# Fitting a minibinder to a charged surface

How do you grip a protein surface that is comfortable in water? Our target, a DUF4258 domain-containing protein, offers a few hydrophobic side chains among many acidic and basic ones. A binder has to cover the greasy parts while compensating the charges for any water it displaces.

The target sequence is: MKDNYREILEEIKSNVRDGKYRFTIHALERRIERDISKNEVEDSILNGEIIEEYPQDKYLPSCLILGYTRAKRPLHIQITCNPVWVITCYDPSEKPGEWSSDFKRRRAIK

Our 69-residue starting minibinder is: NNYIMTVDDKAMVYLMGMTAKNLAQGDRKRARYYLRLAKKDLKRDKDFTPIMTAIAKGFIKTYSKILAN

Predicted complex (target, then binder):
Amino acid sequence: MKDNYREILEEIKSNVRDGKYRFTIHALERRIERDISKNEVEDSILNGEIIEEYPQDKYLPSCLILGYTRAKRPLHIQITCNPVWVITCYDPSEKPGEWSSDFKRRRAIK
Amino acid sequence: NNYIMTVDDKAMVYLMGMTAKNLAQGDRKRARYYLRLAKKDLKRDKDFTPIMTAIAKGFIKTYSKILAN
């Protein structure tokens, strides 16, 4: 079992609840352009699950969270810990052919 | 300390700053882009402090006039 990632997820959620996180510039501009509100990102993180882990990412160690907004929109949110930064967020249903129907697995690259 | 900016406040400061910066550099197209993002963000996100809301509304009103040509 990956108990360390459960602790990391809970730390991310705690920081998000307290507003102790930031969007990277790219993530901020893209989410606004794509009509993804800050509250939608927060809701998705707080009720989400880690679907991929990137301990060796070029950013700080990060993970990919799958969550759903109240309107049932799927969001993928890549987020670091210590400090907590949202480094990308998008709606995987808008990327047909890249993700499985449950949005948890990548499809073959085109 | 008495002054705490929300996540939404911090985003708005960035967007207003980029609007003003690009206008000062003569890049009216990019200034309009960031102003459009500021307008969208103020409409959709709800955790702005009252002071930031007032500042953003005034900023948007003023810069919309400037950038209308």

Every structure and every verdict here comes from computation, with no measured affinity behind it.

The binder approaches with two helices and the loop after the second. We compare each design with the parent sequence, meaning the best so far, and carry a substitution forward only when it improves on that parent.

## The second helix and its adjoining loop

We begin with K40R, which is a far poorer predicted binder. Binder K40 lies against target I32, hydrogen-bonds to the backbone of I32 and E33, and forms a salt bridge with D35. Arginine keeps the charge, yet no reliable complex emerges. Perhaps its broad guanidinium group cannot fit where lysine's compact tip does.

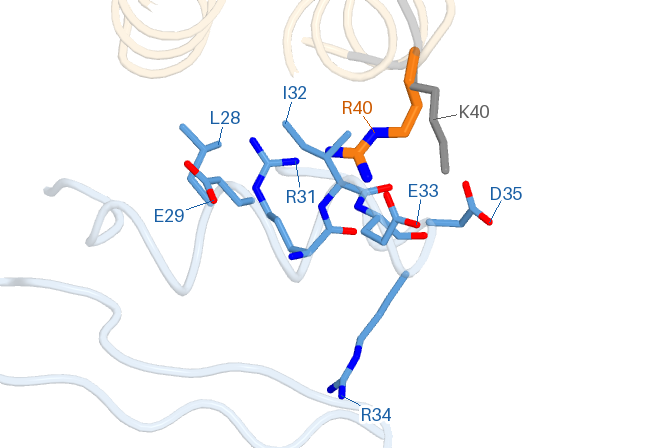
K40R is overlaid on the parent pose, with the old side chain gray, the new one orange, and target residues, including I32, E33 and D35, blue. Each close-up shows one of several predicted models, with close polar atoms joined by dashes; the text goes by what most predictions agree on, which may be fewer bonds.

L37V is predicted to diminish binding sharply. The binder's leucine rests on target E29 and I32, whereas the valine design has no dependable placement. Valine is shorter and less suited to helices, so both reach and helix stability may suffer.

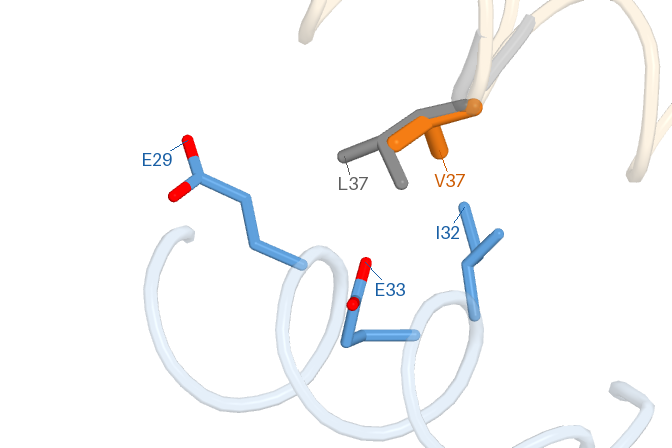
L37V is overlaid on the parent pose near target E29, I32 and E33.

With R44E, computed binding goes down steeply. Binder R44 touches target D35, hydrogen-bonds to its backbone and pairs with target E40. Glutamate leaves the docking uncertain, plausibly because it faces two acids with another negative charge.

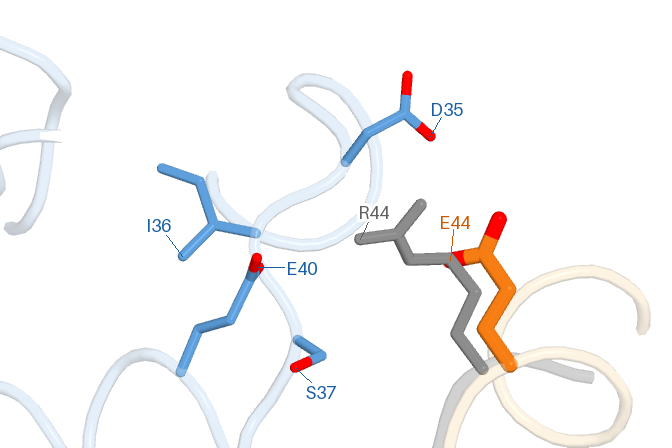
R44E is overlaid on the parent pose near target D35 and E40.

D45E is predicted to boost binding, and joins the parent sequence. In the binder's loop, aspartate pairs with target R31, contacts S37 and K38, and hydrogen-bonds to the K38 backbone. Glutamate keeps all this and adds a salt bridge to K38, probably through its extra reach. Elsewhere, binder L37 gains target E33, while binder V7 leaves target G19, Y21 and F23.

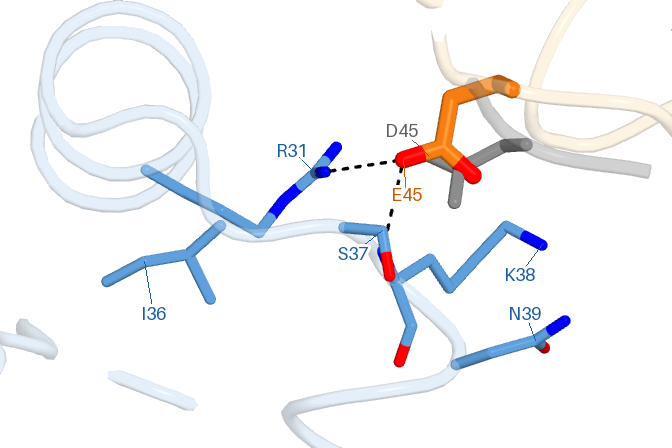
D45E is shown beside target R31, S37 and K38.

## Across both helices and the loop

Y34M is predicted to bind much more weakly. Binder Y34 leans on target E29 and hydrogen-bonds to it. Methionine offers neither ring nor hydroxyl, which may be why no convincing bound arrangement remains.

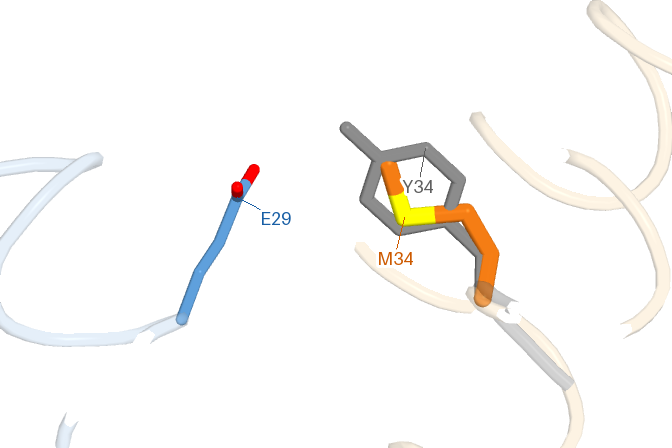
Y34M is overlaid on the parent pose near target E29.

On the first helix, V7D is predicted to be very harmful. The parent's valine now touches target K38, so an acid might seem a natural partner, but the complex becomes uncertain. Presumably this position needs nonpolar contact, which lysine's hydrocarbon stem can supply.

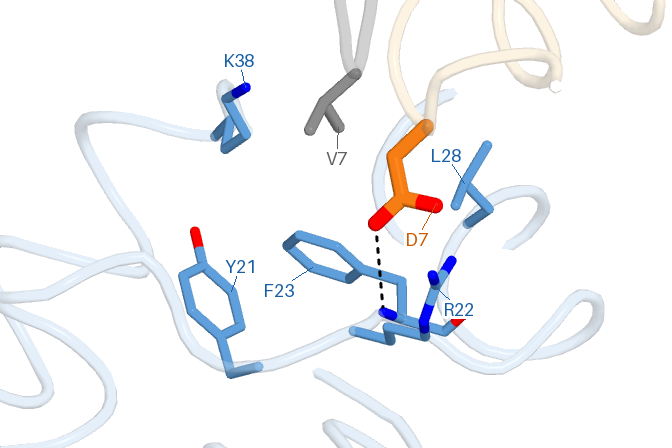
V7D is shown with target Y21, F23 and K38.

L37H is a much poorer predicted binder. Here the binder's leucine spans target E29, I32 and E33, and histidine gives no trustworthy placement. A flat, polar ring is probably a poor match for the isoleucine and the glutamates' carbon stems.

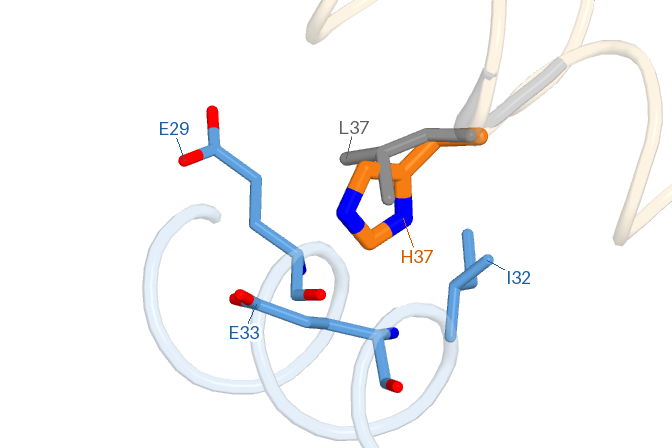
L37H is overlaid on the parent pose near target E29, I32 and E33.

E45R sends computed binding far down. Binder E45 forms salt bridges with target R31 and K38, while the arginine design finds no clear docking. Repulsion between positive charges is the likely cause, consistent with both acids being accommodated here.

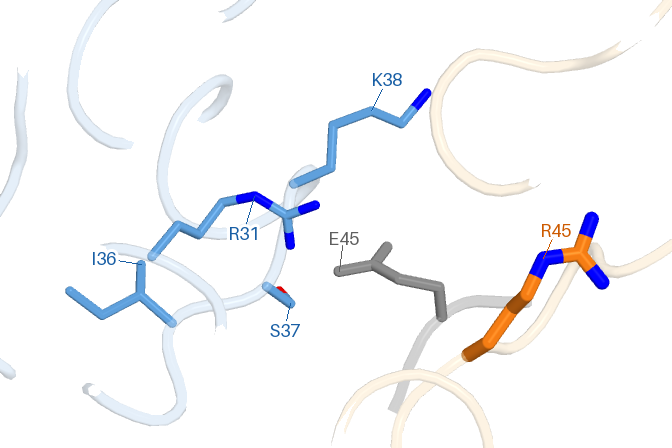
E45R is shown beside target R31 and K38.

Y34V is predicted to diminish binding greatly. It removes the binder tyrosine that covers and hydrogen-bonds to target E29, and the complex is again ill defined. Taken with methionine, this suggests that hydrophobicity alone is insufficient here.

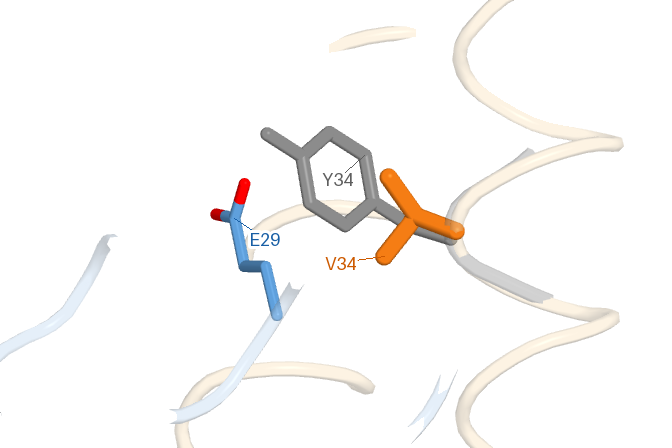
Y34V is overlaid on the parent pose near target E29.

Next door, Y33D is predicted to bind far more weakly. Binder Y33 hydrogen-bonds to target R30 and E33 and rests against the latter. With aspartate, no reliable arrangement appears. The short acid may fall short of R30 while repelling E33.

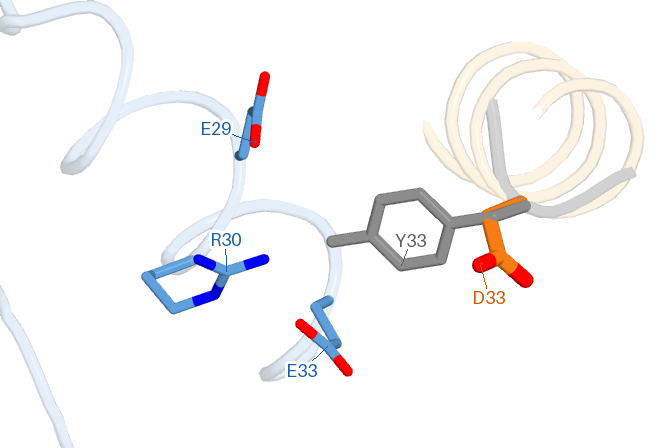
Y33D is overlaid on the parent pose near target R30 and E33.

Y14F is predicted to be severely harmful. Binder Y14 lies on target I25 and E29 and hydrogen-bonds to E29. Phenylalanine lacks only the hydroxyl, yet the binder can no longer be placed with confidence, suggesting that this hydrogen bond matters a great deal.

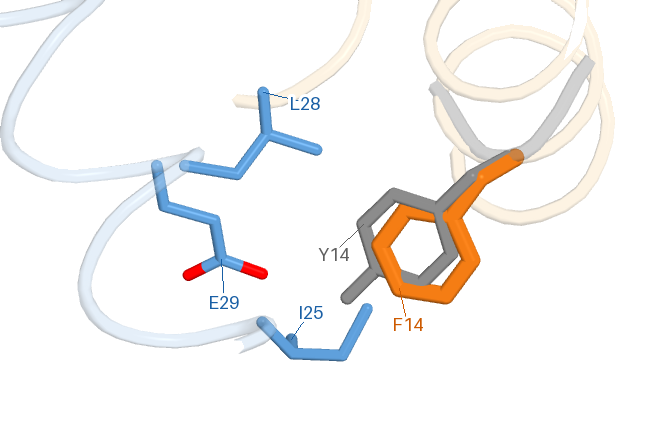
Y14F is overlaid on the parent pose near target I25, L28 and E29.

V7M is predicted to bind more tightly, so we carry it forward alongside D45E. Where valine touches only target K38, methionine also reaches Y21 and F23. Binder K40 gains a hydrogen bond to the target's I32 backbone, although binder E45 loses its salt bridge to K38. A flexible, nonpolar chain against two aromatic residues plausibly outweighs that loss.

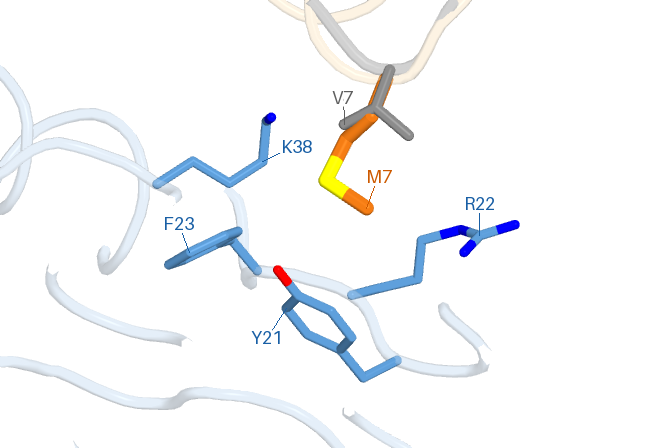
V7M is shown with target Y21, F23 and K38.

## Opposite the target's I32 and E33

With Y33R, computed binding goes down a long way. In this parent, binder Y33 hydrogen-bonds to target R30. Arginine instead makes a salt bridge and a backbone hydrogen bond with target E33, and the binder shifts. Despite some new contacts, binder A11 loses target L28, and binder Y14 loses target I25 and its hydrogen bond to E29. An attractive local pairing apparently comes at the first helix's expense.

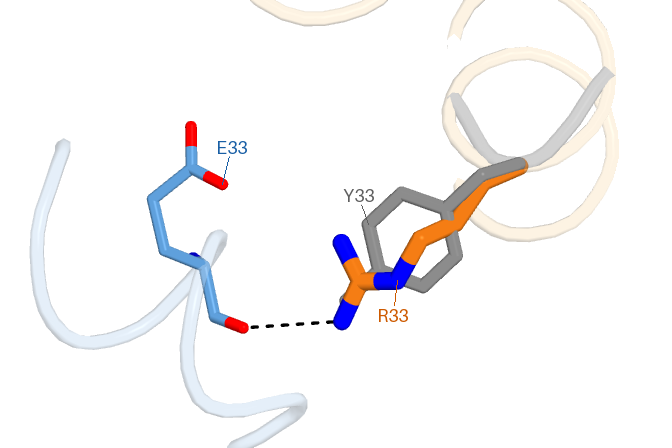
Y33R is shown near target E33, with the parent overlaid on the new pose.

L37V, now on the parent carrying V7M/D45E, is again a far poorer predicted binder. Leucine contacts target E29, I32 and E33, but valine keeps no consistent contact. The binder moves, its Y14 trading target I25 and the E29 hydrogen bond for I32 and E33, and its M7 trading target K38 for R22. Leucine's reach seems to help hold the interface in register.

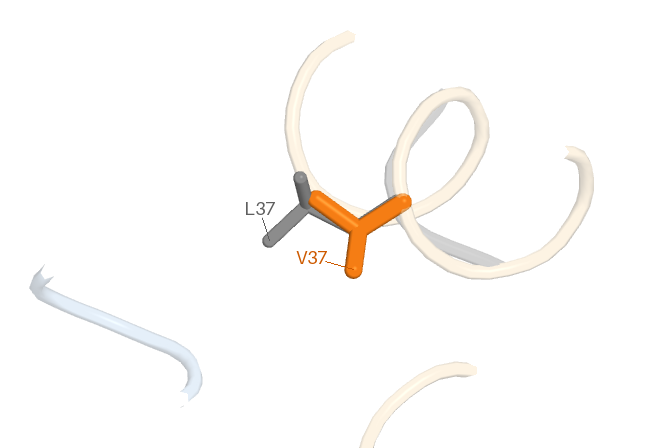
L37V is shown with the parent overlaid on the new pose.

D41S is predicted to be helpful, and enters the parent sequence. Binder D41 pairs with target R31 in the starting design, but in this parent it only rests on I32, which serine hardly grazes. Binder D8 gains packing against target K38, and binder K40 loses its hydrogen bond to the I32 backbone. These contacts do not clearly explain the gain, though removing an unpaired charge beside a hydrophobic residue could contribute.

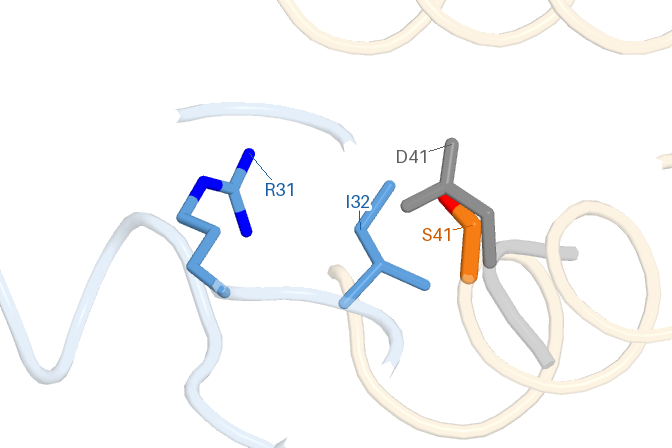
D41S is shown beside target R31 and I32.

## Around the target's K38

D8F is predicted to diminish binding drastically. Binder D8 sits against target K38 and forms a salt bridge with it, whereas phenylalanine yields no credible complex. The lost charge, the added bulk or both could be responsible.

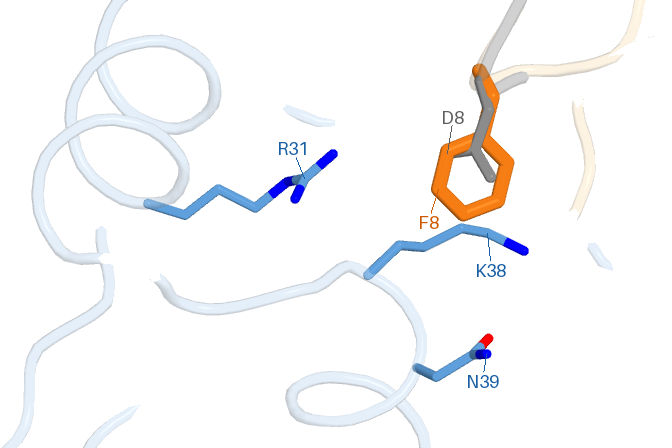
D8F is shown with target R31, K38 and N39.

D47Y is predicted to bind more weakly. In the binder's loop, D47 also touches and pairs with target K38, while tyrosine merely brushes K38 and N39. Such glancing contact seems inadequate to replace a salt bridge.

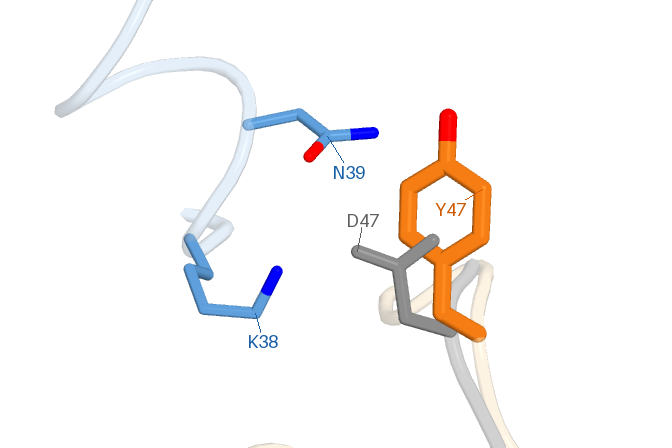
D47Y is shown beside target K38 and N39.

## The interface as a whole

The best design in the series carries V7M/D41S/D45E and is a far better predicted binder than the start.

Its sequence is: NNYIMTMDDKAMVYLMGMTAKNLAQGDRKRARYYLRLAKKSLKREKDFTPIMTAIAKGFIKTYSKILAN

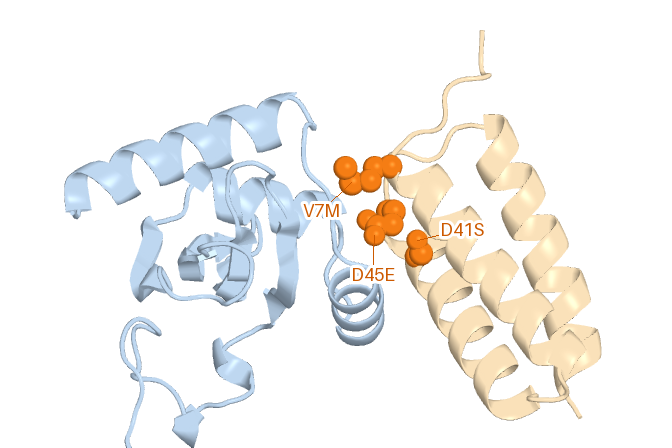
The final complex shows the target in pale blue and the binder in pale orange, with the V7M/D41S/D45E side chains as orange spheres.

So what does this target want? The predictions favor nonpolar side chains with enough reach: binder M7 against target Y21 and F23, and binder L37 across target E29, I32 and E33. Binder A11 covers target L28, though no substitution tests it. Around these, they favor tyrosines that both pack and hydrogen-bond, with binder Y14 and Y34 meeting target E29, and binder Y33 meeting target E33.

They also favor matched charges of suitable shape. Binder K40 and R44 answer target D35 and E40, binder E45 answers target R31, and binder D8 and D47 share target K38. At binder position 41, a small, neutral serine is preferred to aspartate.

On the binder, the predictions argue against reversing the charge at 44 or 45, swapping the acids at 8 or 47 for aromatic rings, putting an acid at 7, or replacing the interface tyrosines. Even K40R, L37V and Y14F, conservative as they look, carry large predicted costs on this surface.